# Nanobody variants against the right origin-binding protein

The target is the right origin-binding protein of Gammaproteobacteria, possibly a single domain of it.

Target sequence: MPTSNGDCRRSTGGLSPGVLRNTLEYIDAHLSTPLTLADLAAQANLSEYHFARMFRQSAGLAPHQYVMQRRMDKAQQQVRYTTLPLTEIALNCGFSSASHFSNRFKAATGSTPSQLRTALAG

Starting nanobody, numbered sequentially: QVQLQESGGGLVAAGGSLRLSCAASGNVSIIETMGWYRQAPGKERELVASINKGGRTRYADSVKGRFTISRDNAKNTVYLAMASLKPEDTAVYYCAASLDDPDEWGGPGEDYADYWGQGTQVTVSS

A model of the two together, with the target as the first chain:
Amino acid sequence: MPTSNGDCRRSTGGLSPGVLRNTLEYIDAHLSTPLTLADLAAQANLSEYHFARMFRQSAGLAPHQYVMQRRMDKAQQQVRYTTLPLTEIALNCGFSSASHFSNRFKAATGSTPSQLRTALAG
Amino acid sequence: QVQLQESGGGLVAAGGSLRLSCAASGNVSIIETMGWYRQAPGKERELVASINKGGRTRYADSVKGRFTISRDNAKNTVYLAMASLKPEDTAVYYCAASLDDPDEWGGPGEDYADYWGQGTQVTVSS
């Protein structure tokens, strides 16, 4: 219960630790599927507007930025440590377009998935 | 990195027209969506219009029917044709680019832009 004039109220900004943890686990469990702001907000029992604000306060990133960061982390792992076709990796990471996947991967890492694989093979 | 350069702002009488341009340079192949935001004095920045690589457009309700966004992929340039301008359209207009398609992410209330221009002033006199 807040007991002073405003410090406790400001400390209640963002998602509660339990809601945040559940949201992050939900994101990681669903990276390969279409994930929307509506899906995440519903999971947290908040409107989309309030969820986006609270998530940014807690996580330091907008929800879509966090999801894309996690998808790229997964993509880098699969490109480096598997022989899966790049089109399959794109689908595993929730991309419906190979060109969007390749461009996003290049933005995150400096090279395309194909270029990284060629470099590792040498 | 991506750089965005706006042009075409200025002073125009109410009822008039203006065309904004935004040229993207640098690593432009990674850009999925381009668009325009605006910020009037004392107000929050708001989306005006966006267009993805496939040509799908999105408009704020306040500009539908008056503004048209278009994109020249060969020149990496987006245009905002503004007609029937009103004093309430007065704002700094910012070009914006995103690595993602906000319609595929889906959700109002988020700022989807990864890159911003410096802004160009549009002033509509009564």

All structures and binding outcomes here are predictions from modeling, not measurements.

## L to Y at position 99, Y to R at position 112

In the starting design, the first baseline, CDR3's L99 packs against target R104 and hydrogen-bonds through its backbone to target H100. Binder Y112 rests on target H64. In this model, the changes appear to leave the binder far worse at binding. No reliable pose emerges, so neither can be singled out.

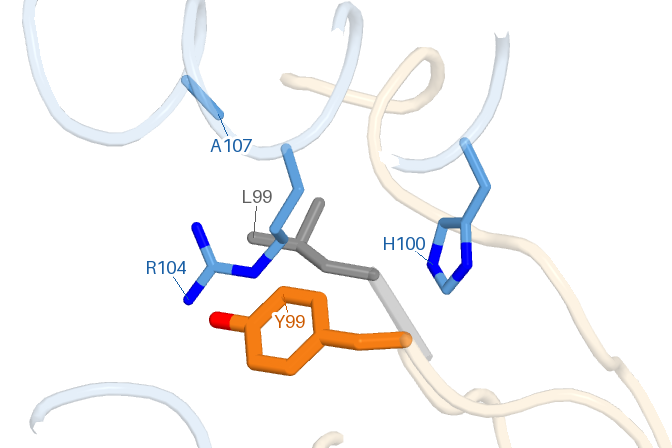
L to Y at position 99 near target H100, R104 and A107, with the old side chain gray, the new orange and the target blue. Throughout, dashed lines are the polar contacts of just the one model drawn; the discussion ignores those that don't recur across predictions.

## S to T at position 29, I to M at position 30, Y to N at position 112

In CDR1, the S29 backbone hydrogen-bonds to target N103 and I30 packs against it, while CDR3's Y112 meets target H64. The predicted consequence is that binding worsens. M30 additionally reaches target K106 and A107, N112 hydrogen-bonds to H64, and binder D114 gains a salt bridge to target R104. These gains may not offset the lost hydrogen bond at 29.

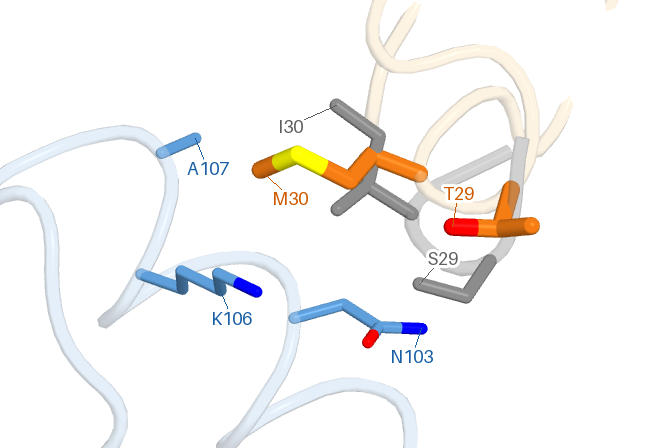
I to M at position 30 and S to T at position 29, near target N103, K106 and A107.

## S to L at position 29, L to K at position 99, G to L at position 106

Binder S29 bonds to target N103, L99 contacts target H100 and R104, and CDR3's G106 grazes target L37. Introduced into the baseline, these changes produce a predicted loss in binding. The pose is uncertain, but lysine beside R104 could be repelled.

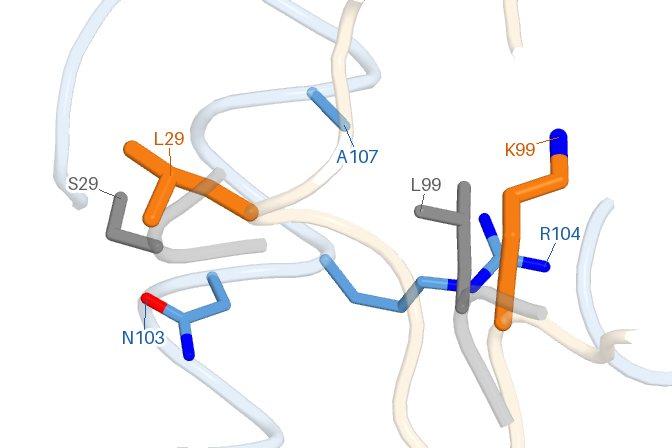
L to K at position 99 and S to L at position 29, near target N103, R104 and A107.

## S to Q at position 29, E to M at position 110

Binder S29 bonds to target N103, and CDR3's E110 packs against target P63. The modeled variant appears to bind about as well as the baseline, which stays. Q29 loses the bond, M110 moves to target Y49, and binder D100 stops packing on target R104. New hydrogen bonds, from binder Y112 and D114 to target H64 and Q65 respectively, may compensate.

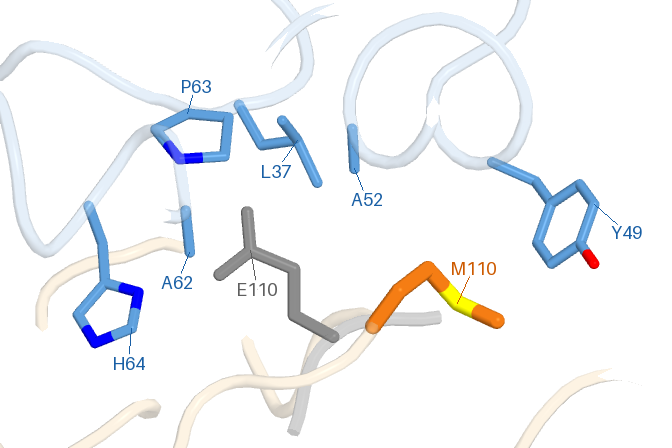
E to M at position 110, near target Y49 and P63.

## D to S at position 100, E to Q at position 110

CDR3's D100 forms a salt bridge with target R104, hydrogen-bonds to target H100 and packs against M68 and R104. Binder E110 touches target P63. Predicted binding worsens sharply, with no dependable pose. Serine cannot form the salt bridge, which is a plausible cause.

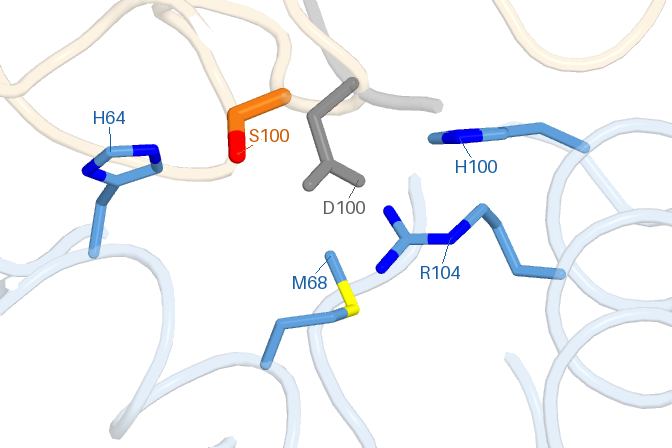
D to S at position 100, near target H64, M68, H100 and R104.

## I to H at position 30, G to D at position 106

Binder I30 packs against target N103, and G106 skims target L37. Together the changes produce a predicted loss in binding. The model finds no convincing pose, so contacts cannot explain it.

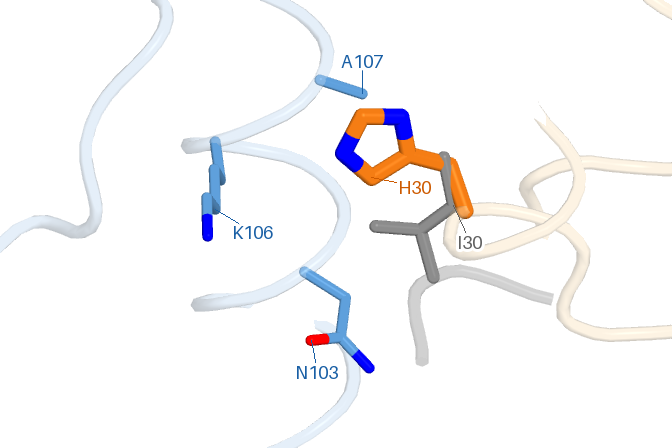
I to H at position 30, near target N103, K106 and A107.

## L to N at position 99, G to Y at position 106, E to I at position 110

Binder L99 meets target H100 and R104, G106 brushes target L37, and E110 lies on target P63. In this model, the binder appears to bind less well, and its placement is uncertain. Losing leucine's packing or glycine's flexibility could contribute.

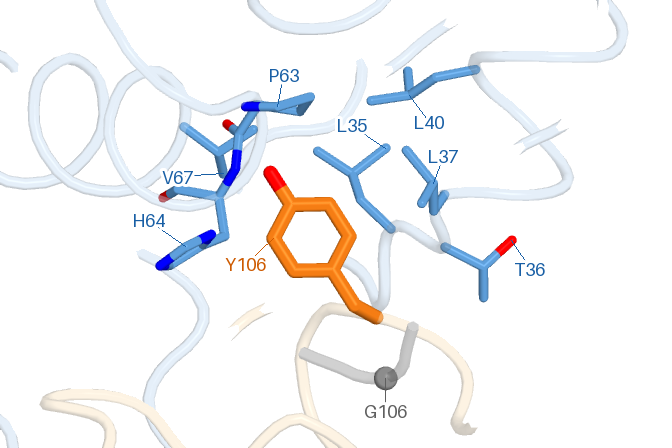
G to Y at position 106, near target T36, L37 and P63.

## I to D at position 30, G to M at position 107

Binder I30 rests on target N103, while CDR3's G107 grazes target L37 and E48. Binding is predicted to worsen. No reliable pose results, though I30's nonpolar packing may be hard to replace.

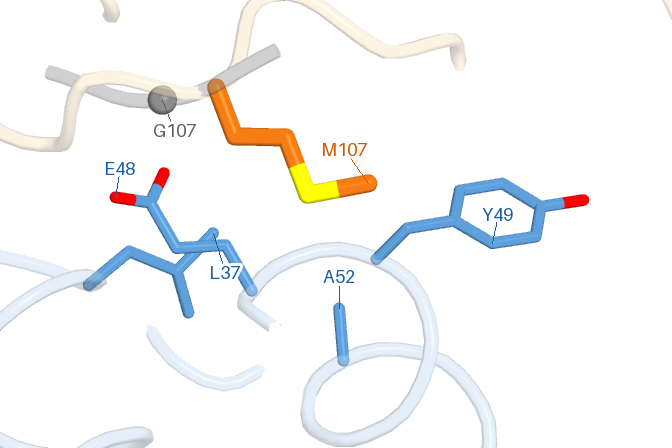
G to M at position 107, near target L37, E48, Y49 and A52.

## L to Q at position 99, G to A at position 106, P to L at position 108

Binder L99 contacts target H100 and R104. CDR3's G106 and P108 lightly touch target L37, and P108 also E48. These changes bring a predicted loss in binding, without a trustworthy pose. Glycine and proline may shape the loop despite their slight contact.

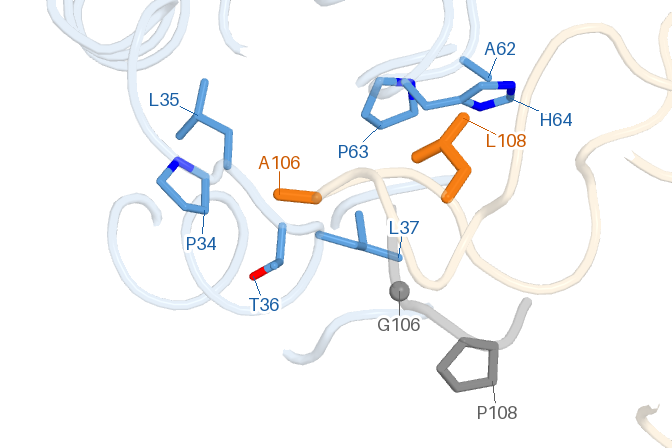
P to L at position 108 and G to A at position 106, laid onto the earlier pose near target T36, L37 and P63.

## E to R at position 32, Y to V at position 112

CDR1's E32 packs against target H100, and CDR3's Y112 against target H64. In this model, the changes appear to leave the binder better at binding, and the variant becomes the baseline.

R32 adds a hydrogen bond to H100, V112 still packs on H64, and the pose shifts. Binder W105 gains a backbone-to-backbone hydrogen bond with target L37, while binder D111 forms a salt bridge with target R56 and packs on A62. Binder D100 loses its packing on target M68 and R104. Arginine's reach and valine's compactness may allow a better fit, but their effects are not separated.

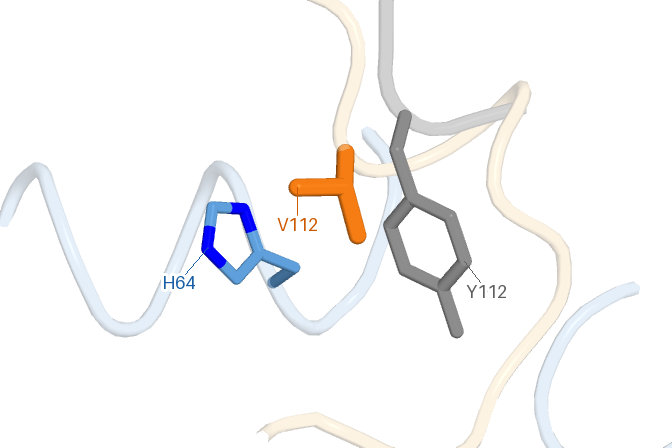
Y to V at position 112, beside target H64.

## R to N at position 58, P to Y at position 108, D to G at position 111

CDR2's R58 has no lasting target contact, binder P108 grazes target L37, and D111 contacts target R56 and A62. Predicted binding improves, and all three changes enter the baseline.

Neither N58 nor Y108 holds a steady contact. G111 trades the salt bridge for a backbone hydrogen bond to target H64, and binder W105 loses its packing on target L40. Glycine may let the backbone approach more closely, though no variant tests it alone.

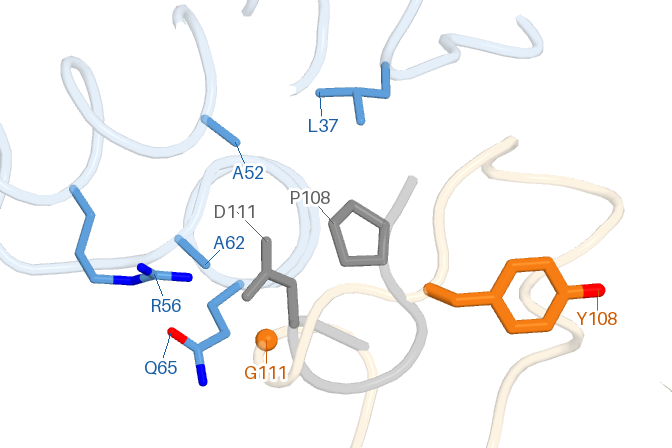
D to G at position 111 and P to Y at position 108, near target L37, R56 and A62.

## L to R at position 99, Y to F at position 115

Binder L99 still meets target H100 and R104, while CDR3's Y115 has no steady contact. Introduced into the baseline, the pair produces a large predicted loss in binding. The pose is unresolved, but arginine would put a like charge beside R104.

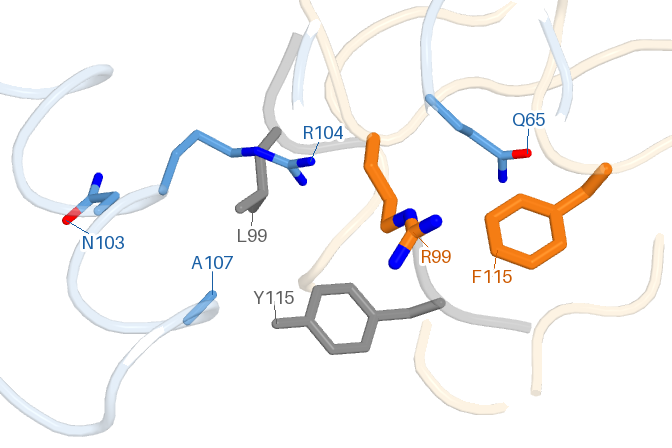
L to R at position 99 and Y to F at position 115, near target Q65, N103, R104 and A107.

## I to T at position 30, D to W at position 100, D to T at position 114

Binder I30 packs on target N103. Binder D100 now hydrogen-bonds to target H64 and H100, and both D100 and CDR3's D114 form salt bridges with target R104. The modeled binder appears far worse at binding and has no reliable pose. Removing R104's acidic partners is a likely reason.

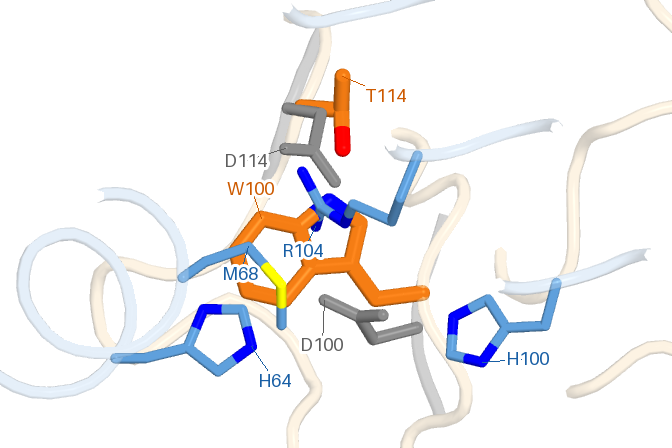
D to W at position 100 and D to T at position 114, laid onto the earlier pose near target H64, M68, H100 and R104.

## L to Y at position 99, D to S at position 100, G to R at position 111

Binder L99 and D100 both engage target H100 and R104, while D100 and G111 bond to target H64. Predicted binding falls steeply, and no firm pose emerges. Disturbing both parts of the site at once may be responsible.

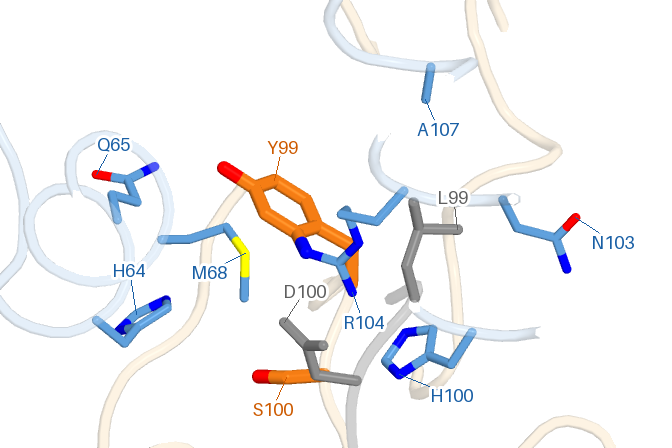
L to Y at position 99 and D to S at position 100, near target H64, H100 and R104.

## I to L at position 30, E to Y at position 110, G to H at position 111

Binder I30 packs on target N103, E110 skims target R56, and G111 bonds to target H64. The changes produce a large predicted loss in binding. The pose shifts, with L30 still on N103 and Y110 against target L37 and A52. H111 only brushes H64, and binder R32 loses its bond to target H100. The lost hydrogen bonds probably outweigh the new packing.

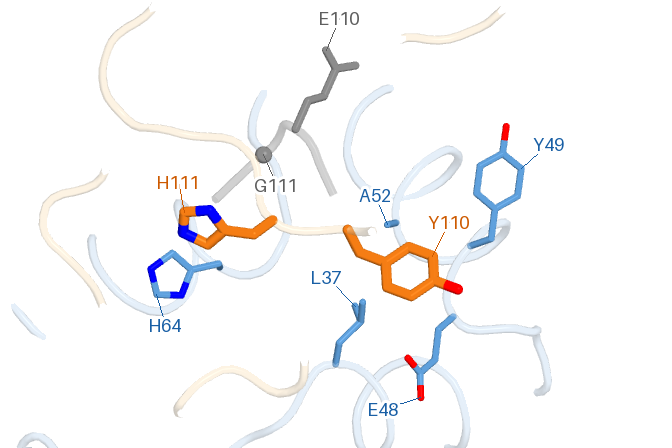
E to Y at position 110 and G to H at position 111, with the old binder laid onto the new pose near target L37, A52 and H64.

## L to P at position 99, D to L at position 100, G to K at position 111

The backbones of binder L99 and G111 bond to target H100 and H64 respectively, and D100 pairs with target R104. In this model, the changes appear to leave binding far worse, with no credible pose. Proline lacks a backbone NH and leucine lacks a charge, and either could matter.

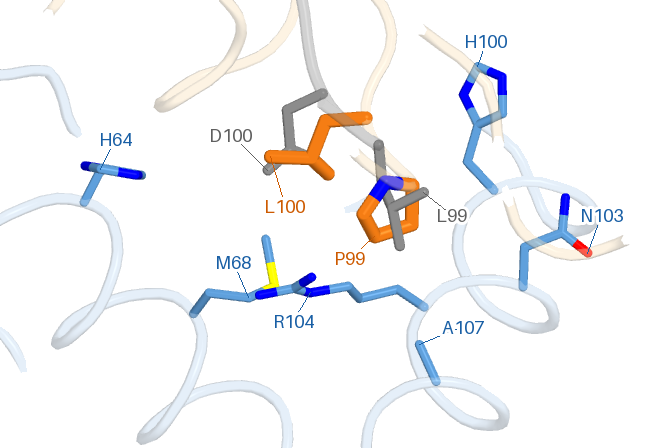
D to L at position 100 and L to P at position 99, near target H64, H100 and R104.

## The final design and what the target wants

The best design carries R32, N58, Y108, G111 and V112. It is predicted to bind far better than the start, with a confidently modeled interface.

Final sequence: QVQLQESGGGLVAAGGSLRLSCAASGNVSIIRTMGWYRQAPGKERELVASINKGGRTNYADSVKGRFTISRDNAKNTVYLAMASLKPEDTAVYYCAASLDDPDEWGGYGEGVADYWGQGTQVTVSS

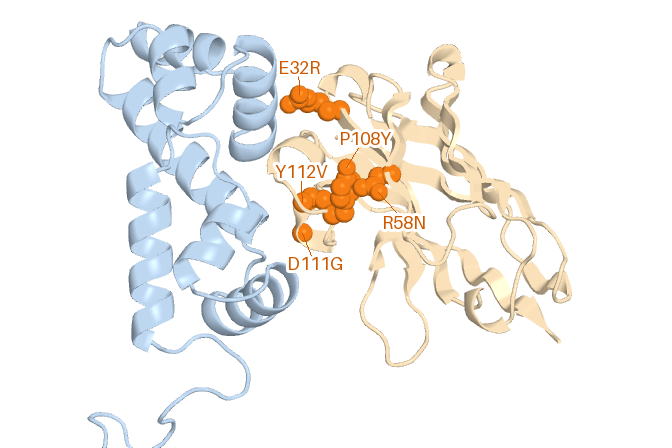
The final complex, with the target pale blue, the binder pale orange and changed side chains as orange spheres.

The predictions favor acidic binder residues at 100 and 114 to pair with target R104, and leucine at 99 to pack against it. Binder R32, D100 and the L99 backbone hydrogen-bond to target H100, while I30 packs on target N103. Around target H64, they favor glycine at 111 and compact valine at 112. Binder W105, never varied, supplies a large aromatic side chain against target L35, T36, L37, P63, H64 and V67. Framework E44 adds a salt bridge to target R53.

The predictions argue against positive charge at 99, losing the acid at 100, and bulky side chains at 111. Every variant replacing binder I30, L99, D100 or G106 also fares worse. Because changes always come in groups, these preferences for individual positions remain inferences.